Target, carbon monoxide dehydrogenase from Bacillus (possibly one domain of it): MAKGTNLMELQVPLDHTWNFISDINNWAPLITGYVAHKIIDDRHSTWRLHGDLGVVKRYINLNVKITEWQEHDKISFTIASPTNKLVGSGFFHAKAIDSSKTRITSELELKATGKGAFIFNGAMKPFVPKMTRRLTEAIANNLVGNYR

Starting binder, a 73-residue miniprotein: DVSRREWNREGRAFARAFIRPAVRYLRRKRRRRRRRGDGDDGDGPDDDDDDDVLHRTAIRMYREIIDDILFAD

Backbone model:
């Protein structure tokens, strides 16, 4: 199990922050390796990423399901590869610090199963936190850049 | 493009974090075969050549495991 948690405070009101994060289309292109996503319904989406993993370069497809939606508060989700051998969960949490500041907390957990999963999970332990941080920072930078 | 270089750095780190333990696993497996009397216990002088073989095997293992976990073929 590999887990990344990131927290940032932004000089942006909660409503503006929430409007940005609650629409996947606003931040999906900020994901490292992003190629495409397709919204199936209000709880389901599919994602295609190009993974550059050193000597291995592969397109990665992921199924994402929203499992919790608390307006102006929290969005939780699960992730699965088509084989279900890579699964995970995570959330985005937005909380007003005051009328002009918002705290964003994000988390991503991933776990692999199957042949060689022990080594794969070991490699994910330093990787997942860095990916979580990069996404959260990119979201924050776009939020701040778009807010006057 | 500095941004692209920074993003690719994590993928290379992931690969190293996989391949190094994979090589260690393969070395341990080779030692067990030697203990079973396979007759390969005396070729330590060419460890660099053996490490080359183990490294290439670890890279093949990496490709196979990535595909197995991330894709249904």
């Amino acid at each position: 199990m590999a887990k990344g948690t990131n927290l940032m405070e932004l000089q942006v009101p909660l409503d503006h922050t929430w409007n940005f994060i609650s629409d996947i289309n606003n931040w999906a292109p900020l994901i490292t390796g992003y190629v495409a996503h397709k919204i199936i319904d209000d709880r389901h989406s599919t994602w295609r990423l190009h993974g550059d993993l050193g000597v291995v370069k592969r397109y990665i497809n992921l199924n994402v399901k929203i499992t919790e939606w608390q307006e102006h508060d929290k969005i939780s989700f699960t992730i699965a590869s088509p084989t279900n051998k890579l699964v995970g969960s995570g959330f985005f949490h937005a909380k007003a610090i005051d009328s002009s500041k918002t705290r964003i907390t994000s988390e991503l957990e991933l776990k692999a199963t199957g042949k060689g999963a022990f080594i794969f999970n070991g490699a994910m332990k330093p990787f997942v936190p860095k990916m979580t941080r990069r996404l959260t920072e990119a979201i924050a930078n776009n939020l701040v850049g778009n807010y006057r | 493009d500095v941004s692209r270089r920074e993003w690719n750095r994590e993928g290379r780190a992931f690969a190293r974090a996989f391949i190094r333990p994979a090589v260690r696993y393969l070395r341990r497996k080779r030692r067990r075969r030697r203990r079973r009397g396979d007759g390969d216990d005396g070729d330590g002088p060419d460890d660099d050549d053996d490490d080359d073989v183990l490294h290439r095997t670890a890279i093949r293992m990496y490709r196979e495991i990535i595909d197995d976990i991330l894709f249904a073929d």

The site joined a largely hydrophobic helical stretch of the target, Ala117 to Arg134, with strands and loops carrying Leu53, Val56, Arg58, Ile60, Lys85 and Leu86. Two binder helices lay against it. Every structure and binding outcome here was computed, and nothing was measured.

In step 1, with tryptophan 7 to glutamine, glutamate 10 to aspartate and phenylalanine 14 to tryptophan, predicted binding weakened sharply. Binder Trp14 touched the same hydrophobic residues as the phenylalanine, while Asp10 traded target Phe127 and Lys130 for a salt bridge to Arg134. No single cause stood out, and the starting binder remained the current lead.

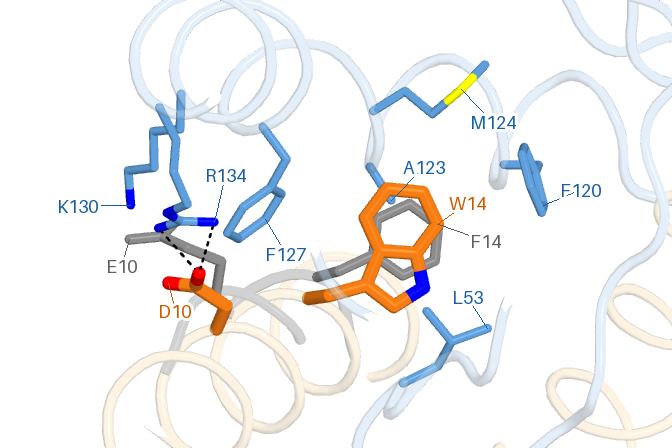
Phenylalanine 14 to tryptophan and glutamate 10 to aspartate near target Phe127, Lys130 and Arg134, with old side chains gray, new ones orange and target residues blue. Dashes in these pictures mark polar contacts in a single prediction; the description keeps to bonds found in a majority of the models.

Step 2 made phenylalanine 14 to tyrosine, alanine 15 to proline and phenylalanine 71 to valine; one would expect this variant to bind far more weakly. The complex could not be modelled reliably. Proline may have disrupted the binder's first helix, or the new hydroxyl may have suited the nonpolar patch around target Phe120 poorly.

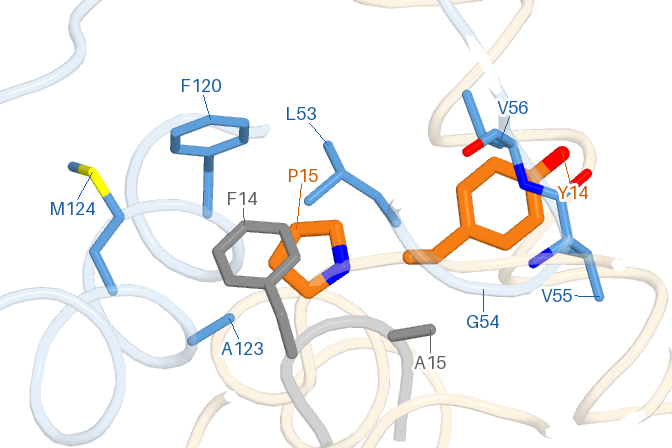
Phenylalanine 14 to tyrosine and alanine 15 to proline, laid onto the earlier pose near target Leu53, Phe120 and Met124.

In step 3, with glutamate 10 to leucine, proline 21 to leucine and isoleucine 66 to phenylalanine, the modelled grip tightened. Binder Leu10 gave up a salt bridge but lay against target Phe127, Lys130 and Arg134. Phe66 added target Leu53, Arg58 and Ile60 to the isoleucine's contacts. Leu21 reached target Gly122, and removing proline plausibly steadied the helix. The three were carried forward together as the current lead.

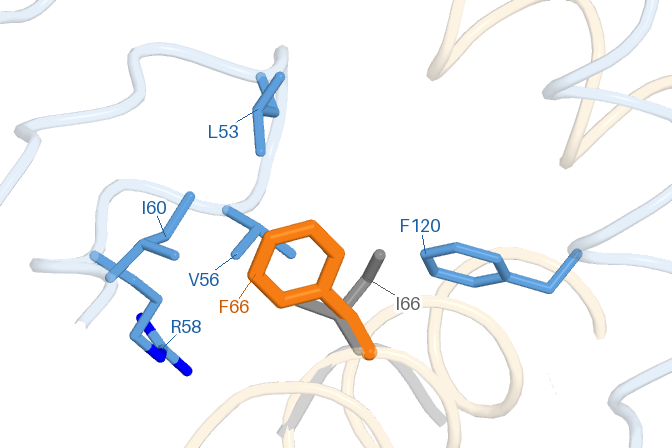
Isoleucine 66 to phenylalanine among target Leu53, Val56, Arg58, Ile60 and Phe120.

Step 4 tried phenylalanine 18 to valine, phenylalanine 66 to tyrosine and aspartate 68 to glutamate: probable large impairment. Binder Val18 lost target Ile119 and Phe120, and Tyr66 lost Leu53, Val56 and Phe120. Glu68 kept the salt bridge to target Lys85, so thinner hydrophobic packing seemed the likelier cause.

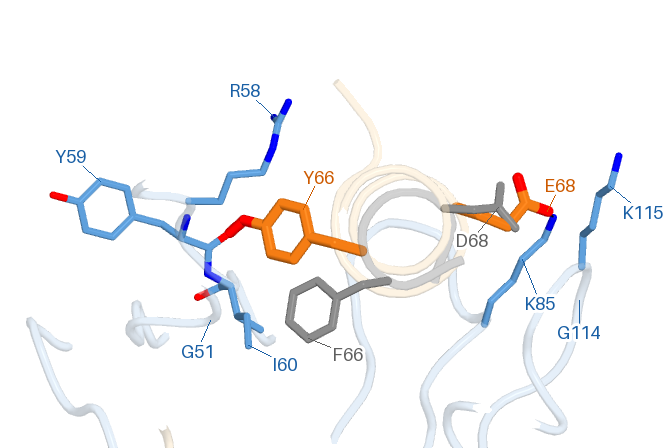
Phenylalanine 66 to tyrosine and aspartate 68 to glutamate near target Arg58, Ile60 and Lys85.

In step 5, the variant with phenylalanine 18 to methionine, phenylalanine 66 to leucine and aspartate 67 to asparagine roughly tied the current lead on predicted affinity. Binder Met18 preserved the ring's contacts, and Leu66 still met target Leu53, Val56 and Phe120. Asn67 lost the salt bridge to target Arg58, apparently at little cost. None was kept.

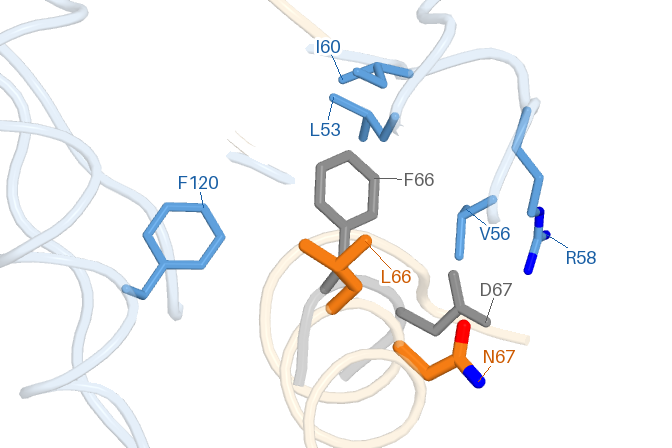
Phenylalanine 66 to leucine and aspartate 67 to asparagine beside target Val56, Arg58 and Phe120.

With step 6's leucine 21 to alanine, isoleucine 69 to leucine and phenylalanine 71 to tyrosine, binding was likely to be much poorer. Binder Ala21 fell short of target Gly122, and Leu69 kept its backbone hydrogen bonds but lost target Leu86 and Ala117, suggesting that isoleucine's shape fitted better. A new hydrogen bond from Tyr71 to the backbone of target Tyr59 did not compensate.

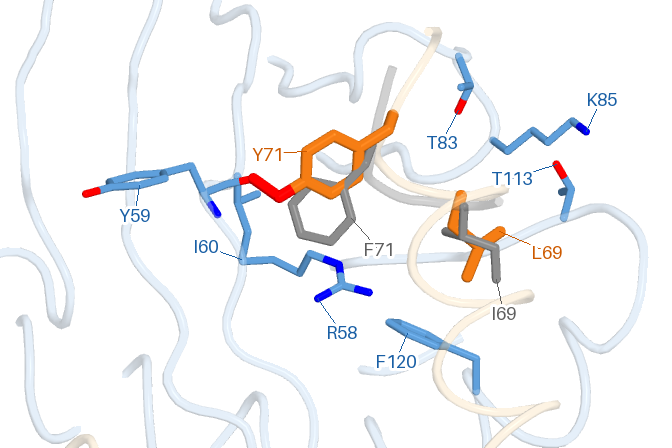
Isoleucine 69 to leucine and phenylalanine 71 to tyrosine near target Tyr59, Lys85 and Phe120.

In step 7, with glutamate 6 to arginine, phenylalanine 18 to proline and phenylalanine 66 to leucine, computed binding dropped steeply. Binder Arg6 put a like charge beside target Arg134 where a salt bridge had been, and Pro18 lost target Ile119 and Phe120. These were stronger suspects than Leu66, which had been tolerated in step 5.

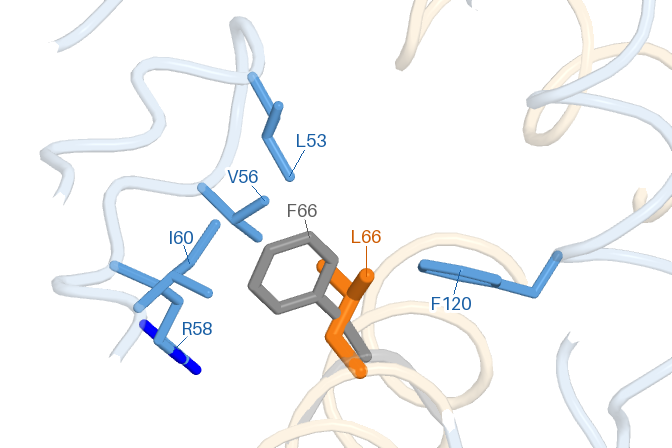
Phenylalanine 66 to leucine near target Leu53, Val56 and Phe120.

Step 8 combined alanine 15 to proline, phenylalanine 18 to methionine and methionine 61 to glutamine; much weaker binding would be expected. Binder Pro15 gained target Leu53, but Met18 now missed Phe120 and Gln61 made no lasting contact. Since Met18 had been tolerated earlier, helix distortion by proline was a plausible cause.

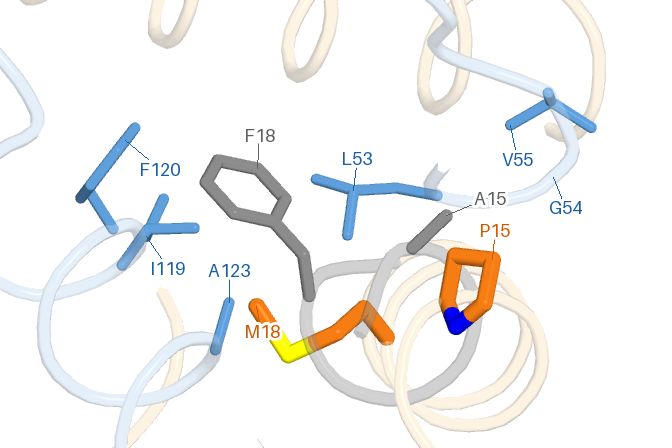
Phenylalanine 18 to methionine and alanine 15 to proline near target Leu53, Ile119 and Ala123.

In step 9, with arginine 4 to serine, phenylalanine 18 to proline and leucine 70 to tryptophan, the predicted grip loosened greatly. No dependable binding position emerged. Besides the proline within a helix, tryptophan may have been too bulky for the leucine's place against target Ile60 and Leu86.

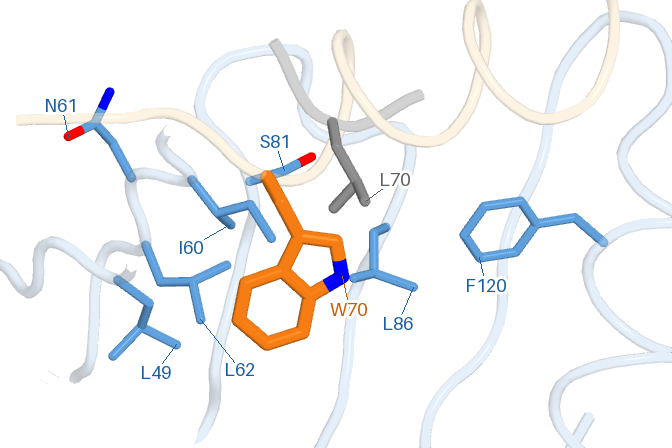
Leucine 70 to tryptophan, laid onto the earlier pose near target Ile60 and Leu86.

Step 10 brought aspartate 43 to glutamine, leucine 70 to arginine and phenylalanine 71 to tyrosine: probable severe impairment. Binder Arg70 left target Ile60 and Leu86 and sat near Arg58, seemingly exchanging hydrophobic packing for repulsion. Tyr71 lost its hold on the target, and position 43 stayed off the interface.

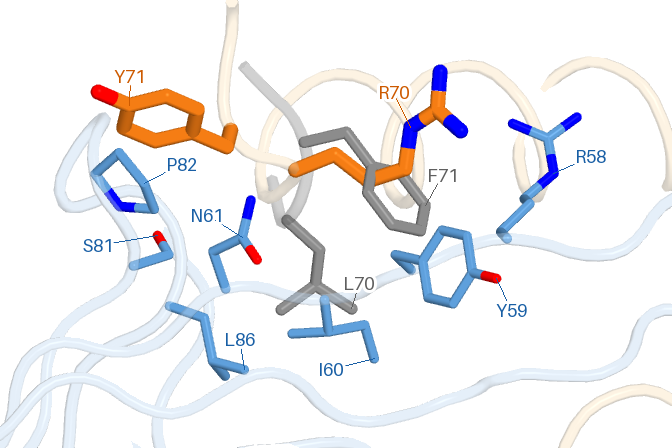
Leucine 70 to arginine and phenylalanine 71 to tyrosine near target Arg58, Ile60 and Leu86.

In step 11, the variant with leucine 10 to aspartate, alanine 17 to arginine and phenylalanine 18 to leucine lost to the current lead on modelled affinity. Binder Leu18 kept the ring's partners, and Arg17 added a hydrogen bond to the backbone of target Gly122. Asp10 paired with target Arg134 but lost Lys130, perhaps a poor trade for leucine's nonpolar surface.

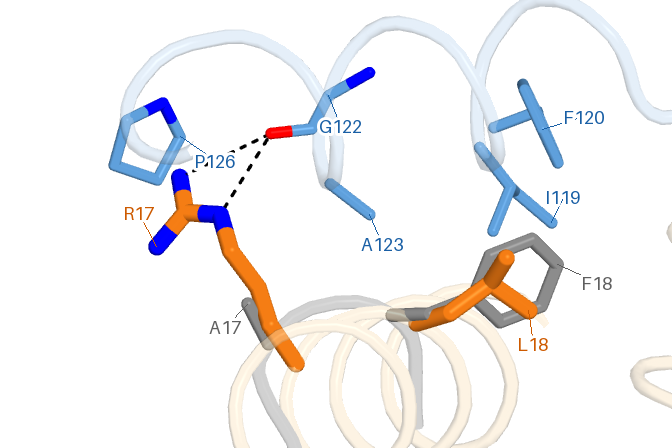
Phenylalanine 18 to leucine and alanine 17 to arginine near target Phe120, Gly122 and Pro126.

Given step 12's phenylalanine 14 to tyrosine, tyrosine 25 to histidine and aspartate 68 to glutamate, binding was likely to be poorer. Binder Tyr14 hydrogen-bonded to the backbone of target Phe120 instead of packing against it, and His25 lost target Ile119. Glu68 retained its salt bridge, again pointing toward lost hydrophobic contact.

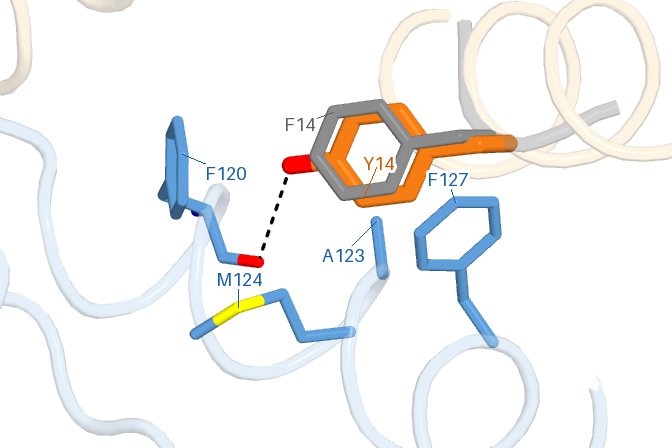
Phenylalanine 14 to tyrosine beside target Phe120, Ala123, Met124 and Phe127.

In step 13, with arginine 4 to lysine, phenylalanine 66 to alanine and aspartate 67 to glutamate, predicted binding held about steady. Binder Glu67 still paired with target Arg58, but Ala66 only grazed Val56 and Phe120. New contacts, binder Phe14 with target Leu53 and binder Phe71 with target Val56, may have compensated. A ring at 66 seemed dispensable, though the current lead was unchanged.

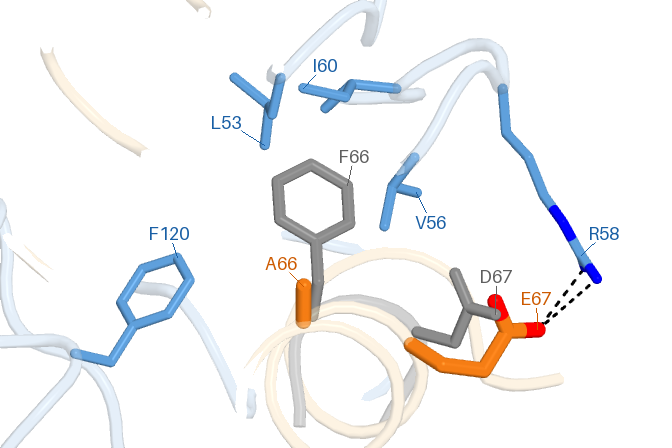
Phenylalanine 66 to alanine and aspartate 67 to glutamate near target Val56, Arg58 and Phe120.

Step 14 made arginine 4 to methionine, phenylalanine 18 to glycine and tyrosine 25 to phenylalanine; one would expect weaker binding. Binder Gly18, without a side chain, left target Ile119 and Phe120 less covered and may have loosened the helix. Phe25 also lost target Ile119.

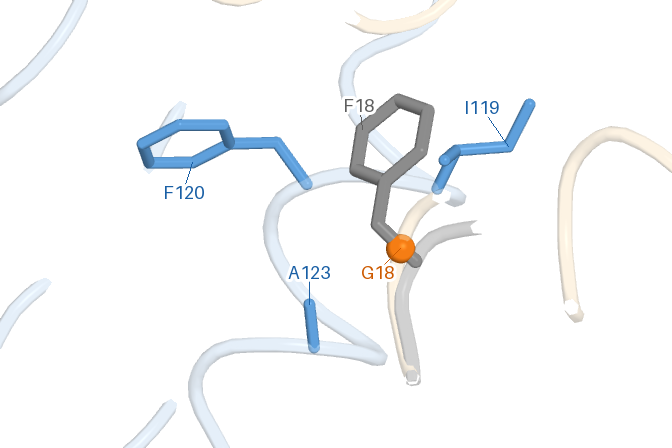
Phenylalanine 18 to glycine opposite target Ile119, Phe120 and Ala123.

In step 15, with leucine 21 to tyrosine, tyrosine 25 to methionine and phenylalanine 71 to leucine, the computed grip loosened. Binder Tyr21 gained target Ala123, and Met25 kept both its partners. Leu71 lost target Tyr59 and binder Phe66 slipped off target Phe120, either of which might have mattered.

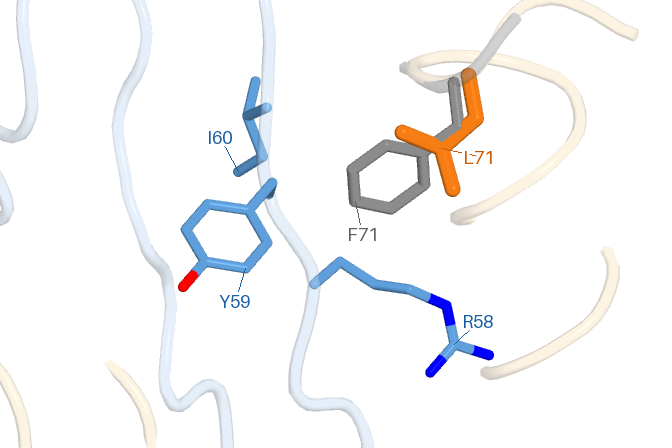
Phenylalanine 71 to leucine beside target Arg58, Tyr59 and Ile60.

Step 16 tried tryptophan 7 to alanine, tyrosine 62 to phenylalanine and isoleucine 65 to valine: probable improvement. Binder Ala7 kept target Thr32 but gave up Phe127 and Met131. Phe62 replaced a hydrogen bond to the backbone of target Leu53 with packing on that residue, and Val65 kept the isoleucine's contacts. Binder Arg12 and Ala15 also reached target Leu53, so less bulk may have let the helices settle against that loop. This variant became the current lead.

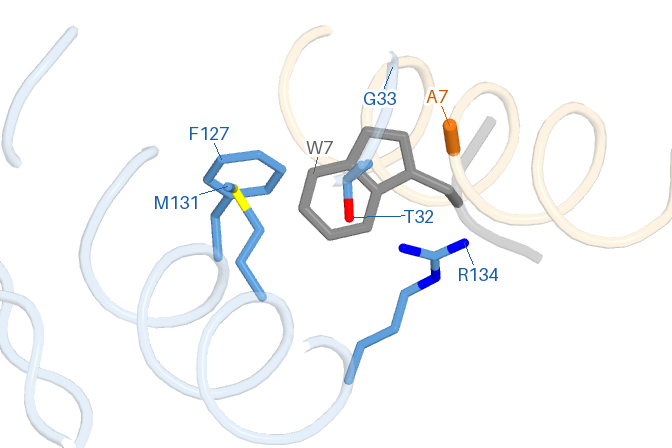
Tryptophan 7 to alanine near target Thr32, Phe127 and Met131.

In step 17, the variant with alanine 17 to arginine, aspartate 49 to alanine and threonine 57 to aspartate about matched the current lead on predicted affinity. Binder Arg17 again hydrogen-bonded to target Gly122 and added Pro126 and Phe127, with no evident net benefit. Positions 49 and 57 stayed clear of the target, and nothing was kept.

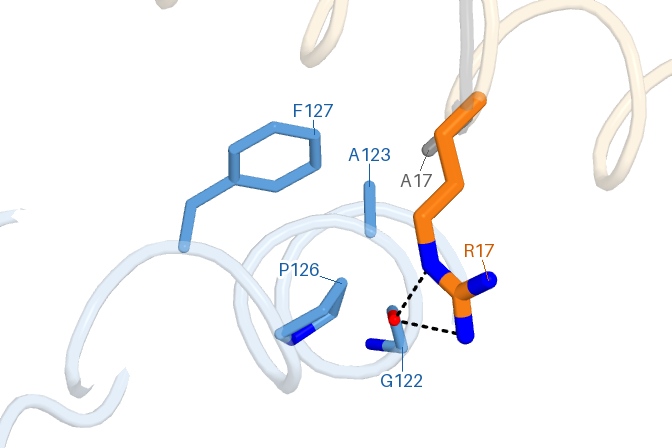
Alanine 17 to arginine along target Gly122, Ala123, Pro126 and Phe127.

The best design came from step 16 and carried Ala7, Leu10, Leu21, Phe62, Val65 and Phe66. It was predicted to bind better than the starting binder, through a confidently modelled interface.

Its sequence: DVSRREANRLGRAFARAFIRLAVRYLRRKRRRRRRRGDGDDGDGPDDDDDDDVLHRTAIRMFREVFDDILFAD

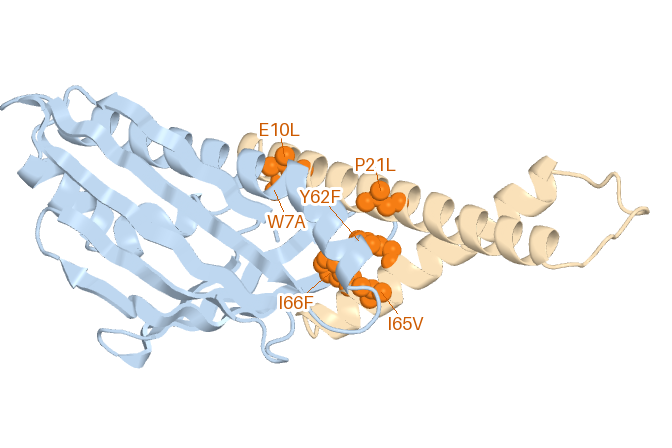
The final complex, with the target pale blue, the binder pale orange and side chains that differ from the start as orange spheres.

Although no replacement was tested alone, the predictions favored broad hydrophobic cover of this target. On the binder's first helix, that meant Phe14 and a large nonpolar residue at 18 against target Ile119 to Phe127, flanked by Leu10, Leu21 and Tyr25, with alanine sufficient at 7. On the second helix and beyond, it meant Phe62 on target Leu53 to Val56, Ile69 and Leu70 around target Leu86, and Phe71 alongside. Position 66 accepted phenylalanine, leucine or alanine. Binder Glu6, Asp67 and Asp68 complemented target Arg134, Arg58 and Lys85, though the pairing at 67 seemed optional. The predictions disfavored variants with proline at 15 or 18, a small residue at 18, tyrosine or tryptophan at 14, aspartate at 10, a replacement of Ile69, Leu70 or Phe71, or a new positive charge beside target Arg58 or Arg134.